# Side-chain preferences of a nanobody against GrlR

The target is the negative regulator GrlR from Pseudomonas.

Target sequence: MKDGLYAVNFKSSSQDFGSGVLSVKNGSVNGGDHGYFYQGQIVKNESKLSGTIQIKQWNRSVPSVFGPIPQFDLPLAGQFEGDNFELQGSIAGQTIKIVGRYLAELV

Starting nanobody, numbered sequentially rather than by an antibody scheme: QVQLVESGGGLVQPRGSLRLSCAASGFTVSKFYVSWYRQAPGKEREMVSTIFKDGDDTNYSDSVKGRFTISRDNAKNTVYLHMNSLKPEDTAVYYCNADNYRRDPWGQGTQVTVSS

Computed backbone of the complex, before any changes:
Amino acid sequence: MKDGLYAVNFKSSSQDFGSGVLSVKNGSVNGGDHGYFYQGQIVKNESKLSGTIQIKQWNRSVPSVFGPIPQFDLPLAGQFEGDNFELQGSIAGQTIKIVGRYLAELV
Amino acid sequence: QVQLVESGGGLVQPRGSLRLSCAASGFTVSKFYVSWYRQAPGKEREMVSTIFKDGDDTNYSDSVKGRFTISRDNAKNTVYLHMNSLKPEDTAVYYCNADNYRRDPWGQGTQVTVSS
């Protein structure tokens, strides 16, 4: 997973939780969408990815899509292929996929 | 009932070693990825190491690579974190988690204290 900006989408088998933007620099990840921001660390070994992000609600006028808790840890594991990545975690018993597509280099 | 229990923490001198255990019950640990996390006072919880399912693939954070080793004993249904060359900055509560089971809240963990 190379450094850069990524378009990300959060979804489960039953829901699309929306899209956002994520920056990646040396394993540090920071990003957000219209309701939440994300901060964390993702470590790579070859194509394998694992780590955790914190997800925090910044916009209280947007209904919580992750339950009543305004912030939580989301452990993640997955892989990257080329300019794309896929990460998986669990929220309230649902498997959540985060799909990322490379957009641009960081400035 | 699905459960993970951390143990093996303690007080150790710099450059010392410890082995942490993550004992699983109610599921077969080798079918899921298992990660160790740590949280120092006033800091966010961070991933330390991951062992991936059905193989020997592992991940380590840069801060522990070369010093820590994650392993799995399928007969004991347990994941270990072997910690060598310990430093004061390794002082934290250590937690384990498997990808099939979100811990909410996180368990008690096991305290590791490296004297300065």
């Amino acid at each position: 997973m190379k450094d850069g900006l990524y378009a990300v989408n959060f979804k489960s088998s039953s829901q699309d939780f929306g899209s956002g933007v994520l920056s990646v620099k040396n394993g540090s990840v920071n990003g957000g969408d219209h309701g939440y921001f994300y901060q964390g660390q993702i470590v790579k070994n070859e194509s394998k990815l694992s780590g955790t992000i914190q997800i925090k609600q910044w916009n209280r006028s947007v209904p919580s899509v992750f339950g009543p808790i305004p912030q939580f840890d989301l452990p993640l594991a997955g892989q990257f292929e080329g300019d794309n990545f896929e990460l998986q975690g669990s929220i309230a018993g649902q498997t959540i996929k985060i799909v990322g597509r490379y957009l641009a280099e960081l400035v | 009932q699905v459960q993970l229990v951390e143990s093996g923490g303690g007080l150790v001198q710099p450059r010392g070693s410890l082995r942490l255990s993550c004992a699983a019950s109610g599921f077969t640990v080798s079918k899921f990825y298992v990660s160790w996390y740590r949280q120092a006072p006033g800091k966010e919880r961070e991933m330390v190491s991951t062992i991936f399912k059905d193989g020997d693939d592992t991940n380590y954070s840069d801060s522990v690579k070369g010093r820590f080793t994650i392993s799995r004993d399928n007969a004991k249904n347990t994941v270990y974190l072997h910690m060598n060359s310990l430093k004061p900055e390794d002082t934290a509560v250590y937690y384990c988690n498997a990808d099939n089971y979100r811990r909410d809240p996180w368990g008690q963990g096991t305290q590791v204290t490296v004297s300065s």

All structures and binding effects described here are computed, not measured.

## The CDR1 and CDR2 surface

The first step is Y33Q, after which predicted binding is much weaker. The binder's Tyr33, in CDR1, rests against target Ala77, whereas the glutamine variant cannot be placed reliably on the target. A flat ring can cover a small nonpolar side chain such as alanine, and a flexible, polar amide is probably a poor substitute.

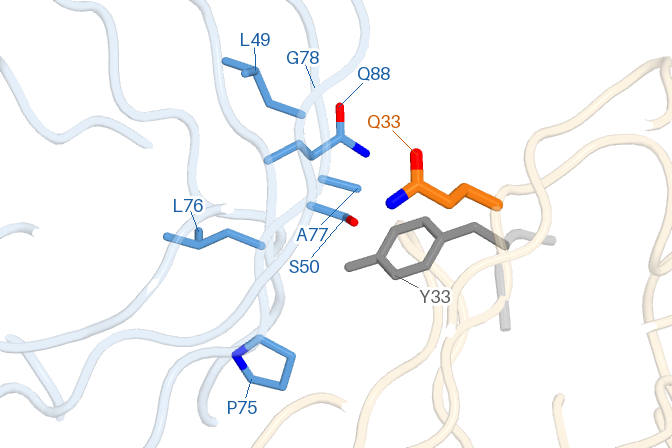
Y33Q near target Pro75, Ala77 and Gln88, with the old side chain in gray, the new one in orange and target residues in blue. These views use one predicted model apiece and draw its polar contacts as dashes; only those that persist from model to model count as bonds in the text.

The next edit, Y33M, sharply reduces predicted binding. Methionine offers a nonpolar surface to target Ala77, yet no dependable binding mode emerges. Hydrophobicity alone therefore seems insufficient, and the shape or hydroxyl of tyrosine may matter.

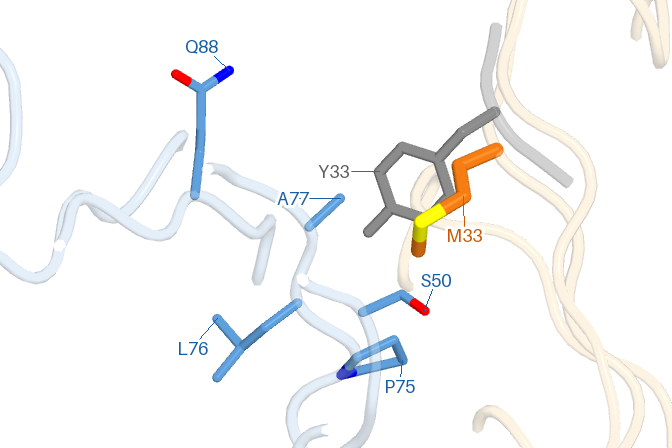
Y33M beside target Pro75, Leu76, Ala77 and Gln88.

With N59S, the nanobody is expected to bind far more loosely. Its Asn59, in CDR2, hydrogen-bonds to target Ser50 and to the backbone of target Val43 and Asn45. Serine is shorter and lacks the amide's separate donor and acceptor, so it probably cannot span these partners, and the variant's placement is uncertain.

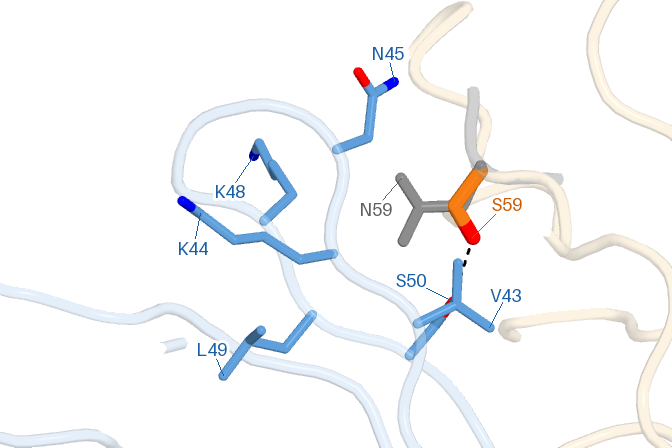
N59S among target Val43, Asn45 and Ser50.

The F52K variant loses much of its computed affinity. The binder's Phe52, also in CDR2, lies along target Lys48, whose hydrocarbon stem suits an aromatic neighbour. Lysine removes the ring and would bring like charges together, which may explain why no convincing complex is found.

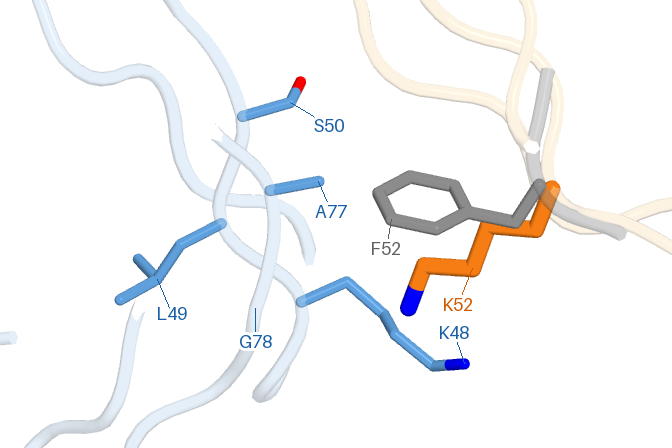
F52K, superimposed on the earlier complex, near target Lys48, Leu49 and Gly78.

Modelled with the target, T50L/F52Y/R102T appears to be a much weaker binder. Before the edits, the binder's Thr50 touches and hydrogen-bonds to target Ser50, Phe52 meets target Lys48, and Arg102 in CDR3 grazes target Ser90. Afterwards, the orientation is unresolved. Leucine cannot make the threonine's hydrogen bond, but the loss cannot be assigned to any one edit.

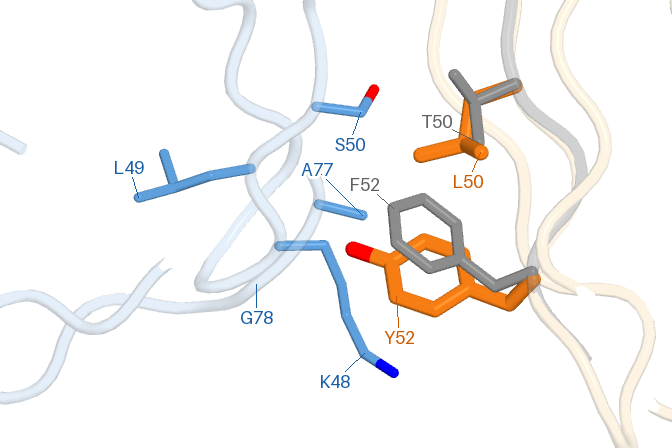
F52Y and T50L, superimposed on the earlier complex, near target Lys48, Leu49 and Ser50.

F52L yields a binder predicted to grip far less firmly than the working design, still the starting sequence, and its position on the target is doubtful. Leucine brings no charge toward target Lys48, so repulsion cannot account for both single substitutions at this site. Their shared loss of the phenyl ring is the likelier cause.

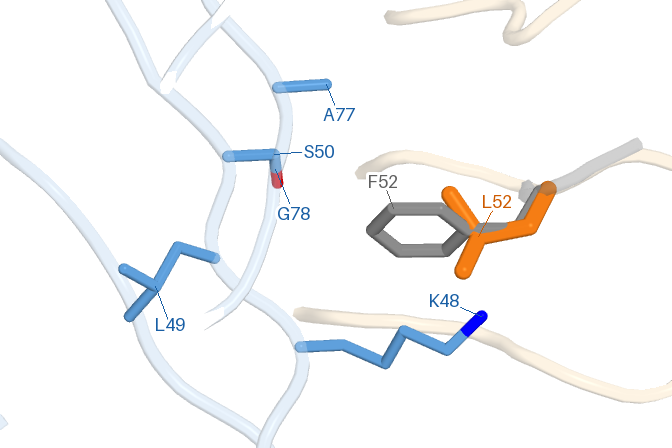
F52L, superimposed on the earlier complex, beside target Lys48, Ala77 and Gly78.

## Position 102 and the CDR1–CDR2 face

Predicted binding after R102K is stronger, and this variant becomes the working design. The binder's Arg102 only brushes target Ser90, and Lys102 has no lasting partner. Elsewhere, binder Tyr37 gains contact with target Gly51, binder Asn97 meets target Pro75, and binder Asp99 hydrogen-bonds to target Gln88, while binder Trp106 loses its hydrogen bond to target Asp73. The benefit seems indirect, perhaps a small resettling of the interface.

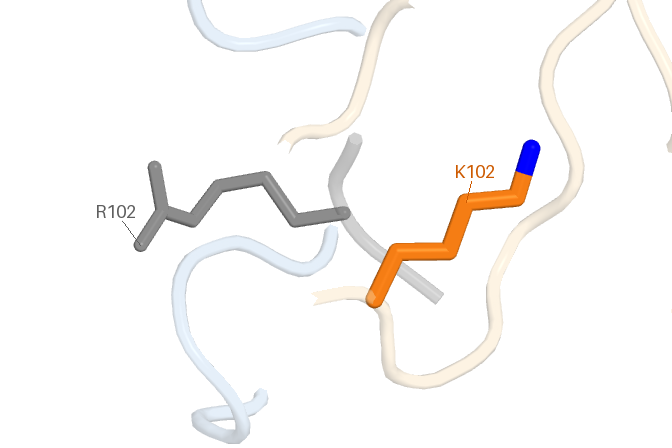
R102K, with the old binder superimposed on the new complex and no target residue near enough to draw.

In this new background, Y33Q greatly reduces computed binding. The binder's Tyr33 still covers target Ala77, and glutamine again leaves the complex poorly defined. The contacts gained with R102K apparently cannot compensate for the ring.

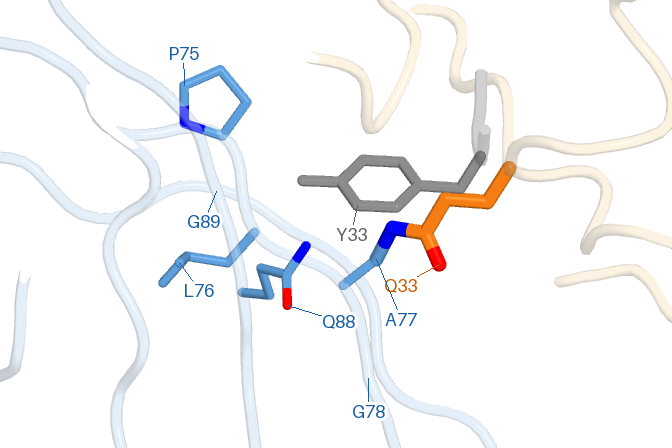
Y33Q near target Leu76, Ala77, Gly78 and Gln88.

With Y33W, the modelled nanobody binds much more loosely, and no trustworthy arrangement replaces the tyrosine's contact with target Ala77. Tryptophan is aromatic but larger and differently shaped, which suggests that the site needs a particular fit rather than any ring.

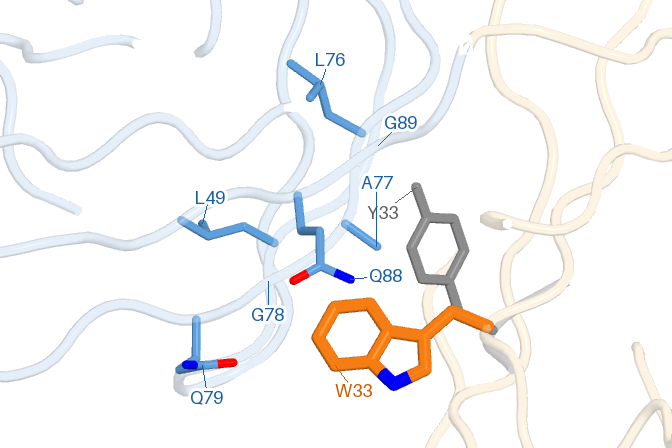
Y33W, superimposed on the earlier complex, near target Ala77, Gly78 and Gln88.

The T50Y variant suffers a large loss of predicted affinity and cannot be positioned with any certainty. The binder's Thr50 sits close enough to target Ser50 for both direct contact and a hydrogen bond. Tyrosine keeps a hydroxyl but carries it much farther out, on a ring that probably crowds the target strand.

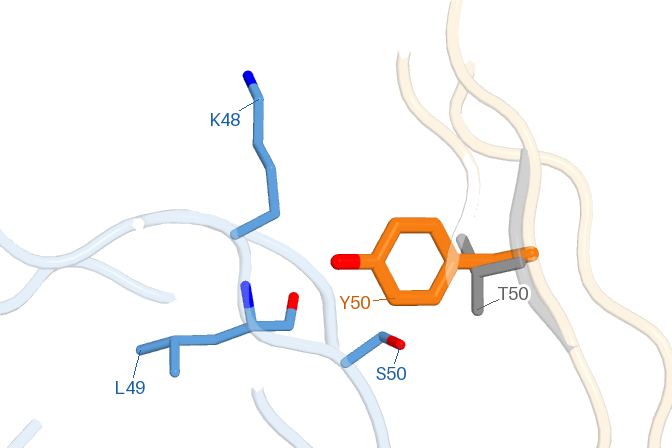
T50Y, superimposed on the earlier complex, facing target Lys48, Leu49 and Ser50.

The F52L/T58V/K102R variant looks far weaker in the modelled complex, with no well-supported orientation. In the working design, Phe52 lies against target Lys48 and Leu49, Thr58 in CDR2 makes a backbone hydrogen bond with target Asn45, and Lys102 has no stable contact. F52L was damaging alone and K102R reverses a favorable edit, so this step says little about valine at position 58.

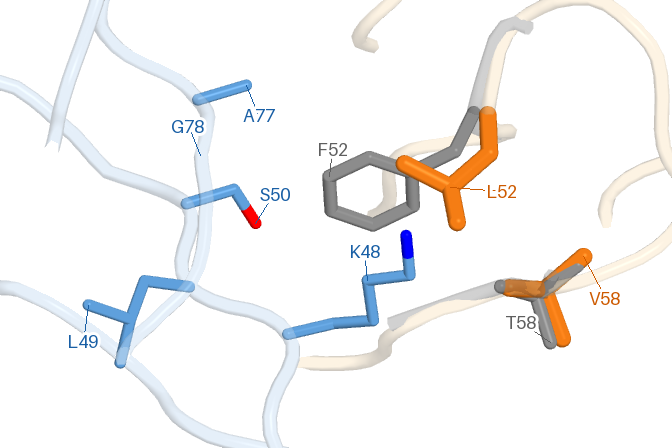
F52L and T58V, superimposed on the earlier complex, with target Lys48, Leu49 and Ser50.

## CDR3 and the neighbouring loops

D99I yields a binder expected to grip more firmly than the working design, and the edit is carried forward. The binder's Asp99, in CDR3, touches target Gln88 and hydrogen-bonds to it and to target Ser90. Isoleucine instead settles against target Pro75, Leu76 and Ala77. Covering this nonpolar stretch is plausibly worth more than the aspartate's hydrogen bonds, which must compete with water. Binder Asn59 also gains a hydrogen bond to the backbone of target Lys48, while binder Tyr101 loses contact with target Gly93.

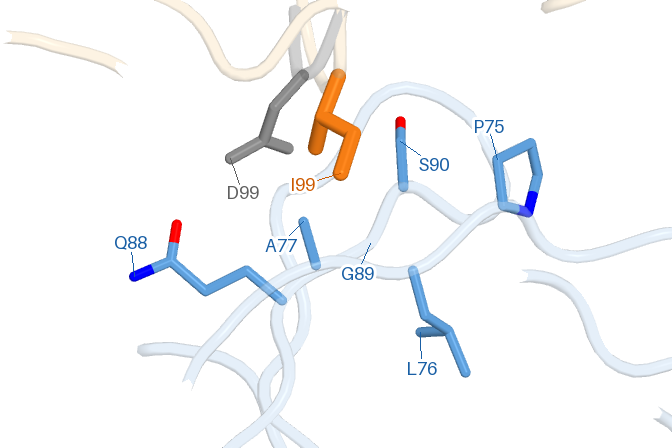
D99I among target Pro75, Leu76, Ala77, Gln88 and Ser90.

Computed binding after N100S is about the same, and the edit is not kept. The binder's Asn100 touches and hydrogen-bonds to target Thr95, while Ser100 holds the same residue through a backbone hydrogen bond. The amide side chain thus appears dispensable.

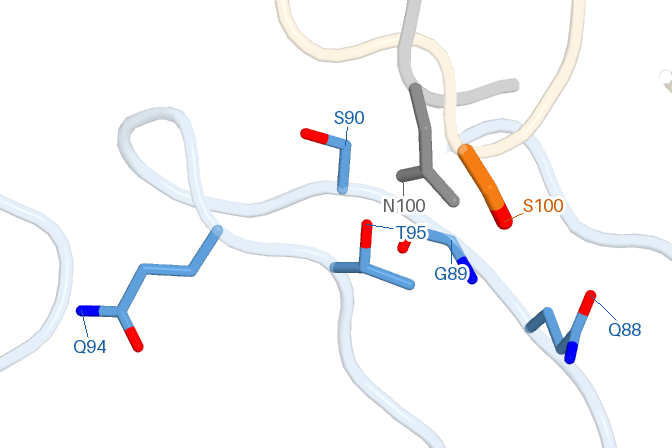
N100S near target Ser90, Gln94 and Thr95.

Together, Y33Q/D57G/N100S cut predicted binding severely and leave no credible complex. The edits replace Tyr33, now against target Ala77 and Gln88, Asp57 in CDR2, which forms a salt bridge with target Lys48, and Asn100, the partner of target Thr95. The earlier single edits make Y33Q the leading suspect, although this step does not isolate it.

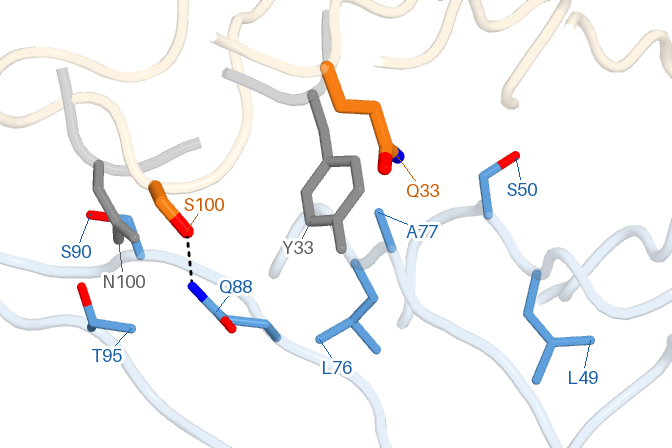
N100S and Y33Q, with target Ala77, Gln88, Ser90 and Thr95.

With G55D/D57G/Y101E, the nanobody is predicted to bind more tightly, and all three edits enter the working design. Binder position 55, in CDR2, has no consistent target partner before or after. Gly57 gives up the contact and salt bridge with target Lys48, while Glu101 in CDR3 reaches target Gly93, a loop residue that Tyr101 no longer held. Binder Asp56 gains a backbone hydrogen bond with target Lys48, and binder Asn59 loses those to the backbone of target Asn45 and Lys48.

Glycine's flexibility may let CDR2 adjust, but no single edit can be credited. The salt bridge, at least, is not needed in this combination.

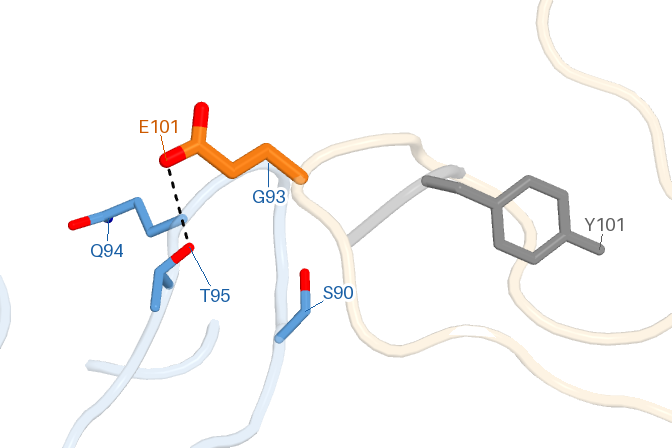
Y101E, with the old binder superimposed on the new complex, near target Ser90, Gly93 and Gln94.

## Positions 33 and 102

On this working design, the Y33W variant loses a great deal of predicted affinity. Here the complex is defined, and tryptophan touches target Ala77 and Gln88 just as tyrosine does. However, binder Ile99 loses contact with target Ala77, and binder Asp56 trades its backbone hydrogen bond with target Lys48 for simple contact. The larger ring may displace its neighbours, although these shifts hardly explain so large a loss.

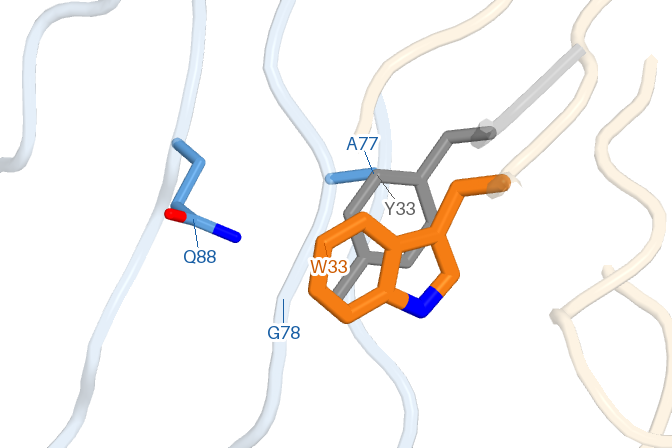
Y33W against target Ala77, Gly78 and Gln88.

In the same background, Y33Q appears in the model to be a far weaker binder. Glutamine keeps contact with target Ala77 but not Gln88. Binder Asp56 again exchanges its hydrogen bond with target Lys48 for plain contact, and the framework's Glu44 comes close to the like-charged target Asp73. Tyrosine's fit may help to align the whole interface, which would account for every substitution tried here.

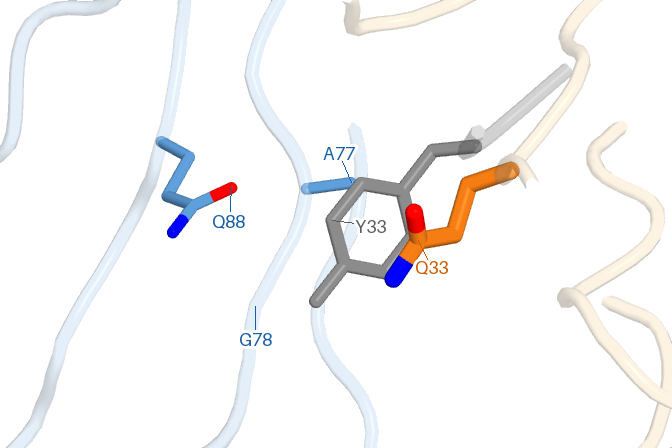
Y33Q against target Ala77, Gly78 and Gln88.

K102L yields a binder predicted to grip about as firmly as the working design, and it is not adopted. The binder's Lys102 now skims target Ser90, and leucine only skims target Gly93. At so peripheral a position, exchanging a charge for a nonpolar group seems to matter little.

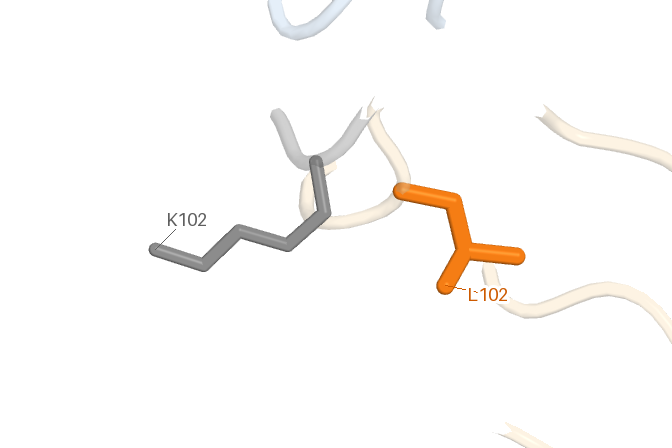
K102L, with no target residue near enough to draw.

## The interface as a whole

The best design carries G55D/D57G/D99I/Y101E/R102K. It is predicted to bind far better than the starting nanobody, although confidence in its modelled interface is only moderate.

Final sequence: QVQLVESGGGLVQPRGSLRLSCAASGFTVSKFYVSWYRQAPGKEREMVSTIFKDDDGTNYSDSVKGRFTISRDNAKNTVYLHMNSLKPEDTAVYYCNAINEKRDPWGQGTQVTVSS

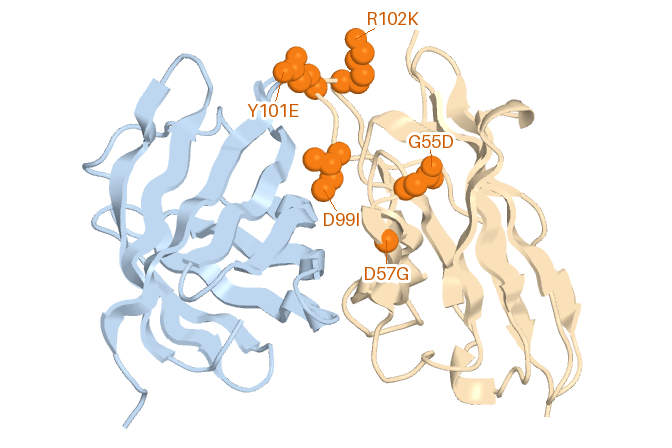
The final complex, with the target in pale blue, the binder in pale orange and the side chains that differ from the start as orange spheres.

The predictions favor nonpolar cover for the target strand from Pro75 to Ala77. Binder position 33 needs tyrosine, with glutamine, methionine and tryptophan all faring much worse, and position 99 does better with isoleucine than aspartate. The binder's Asn97 and Trp106 flank this patch at target Pro75.

Along the target strands from Val43 to Thr52, the models favor phenylalanine at binder position 52 against target Lys48, a small threonine at 50 against target Ser50, and asparagine at 59 to bridge target Ser50 and the Val43 backbone. Backbone hydrogen bonds from binder Asp56 and Thr58, and framework contacts from Tyr37 and Met47, accompany these, though none is tested alone.

The binder's edge is more forgiving in the predictions. Position 100 accepts asparagine or serine, position 102 accepts lysine or leucine, with lysine favored over arginine, and Asp57 can go when positions 55 and 101 change with it. The edits to avoid are those that replace Tyr33, remove the ring at 52, add bulk at 50 or shorten Asn59.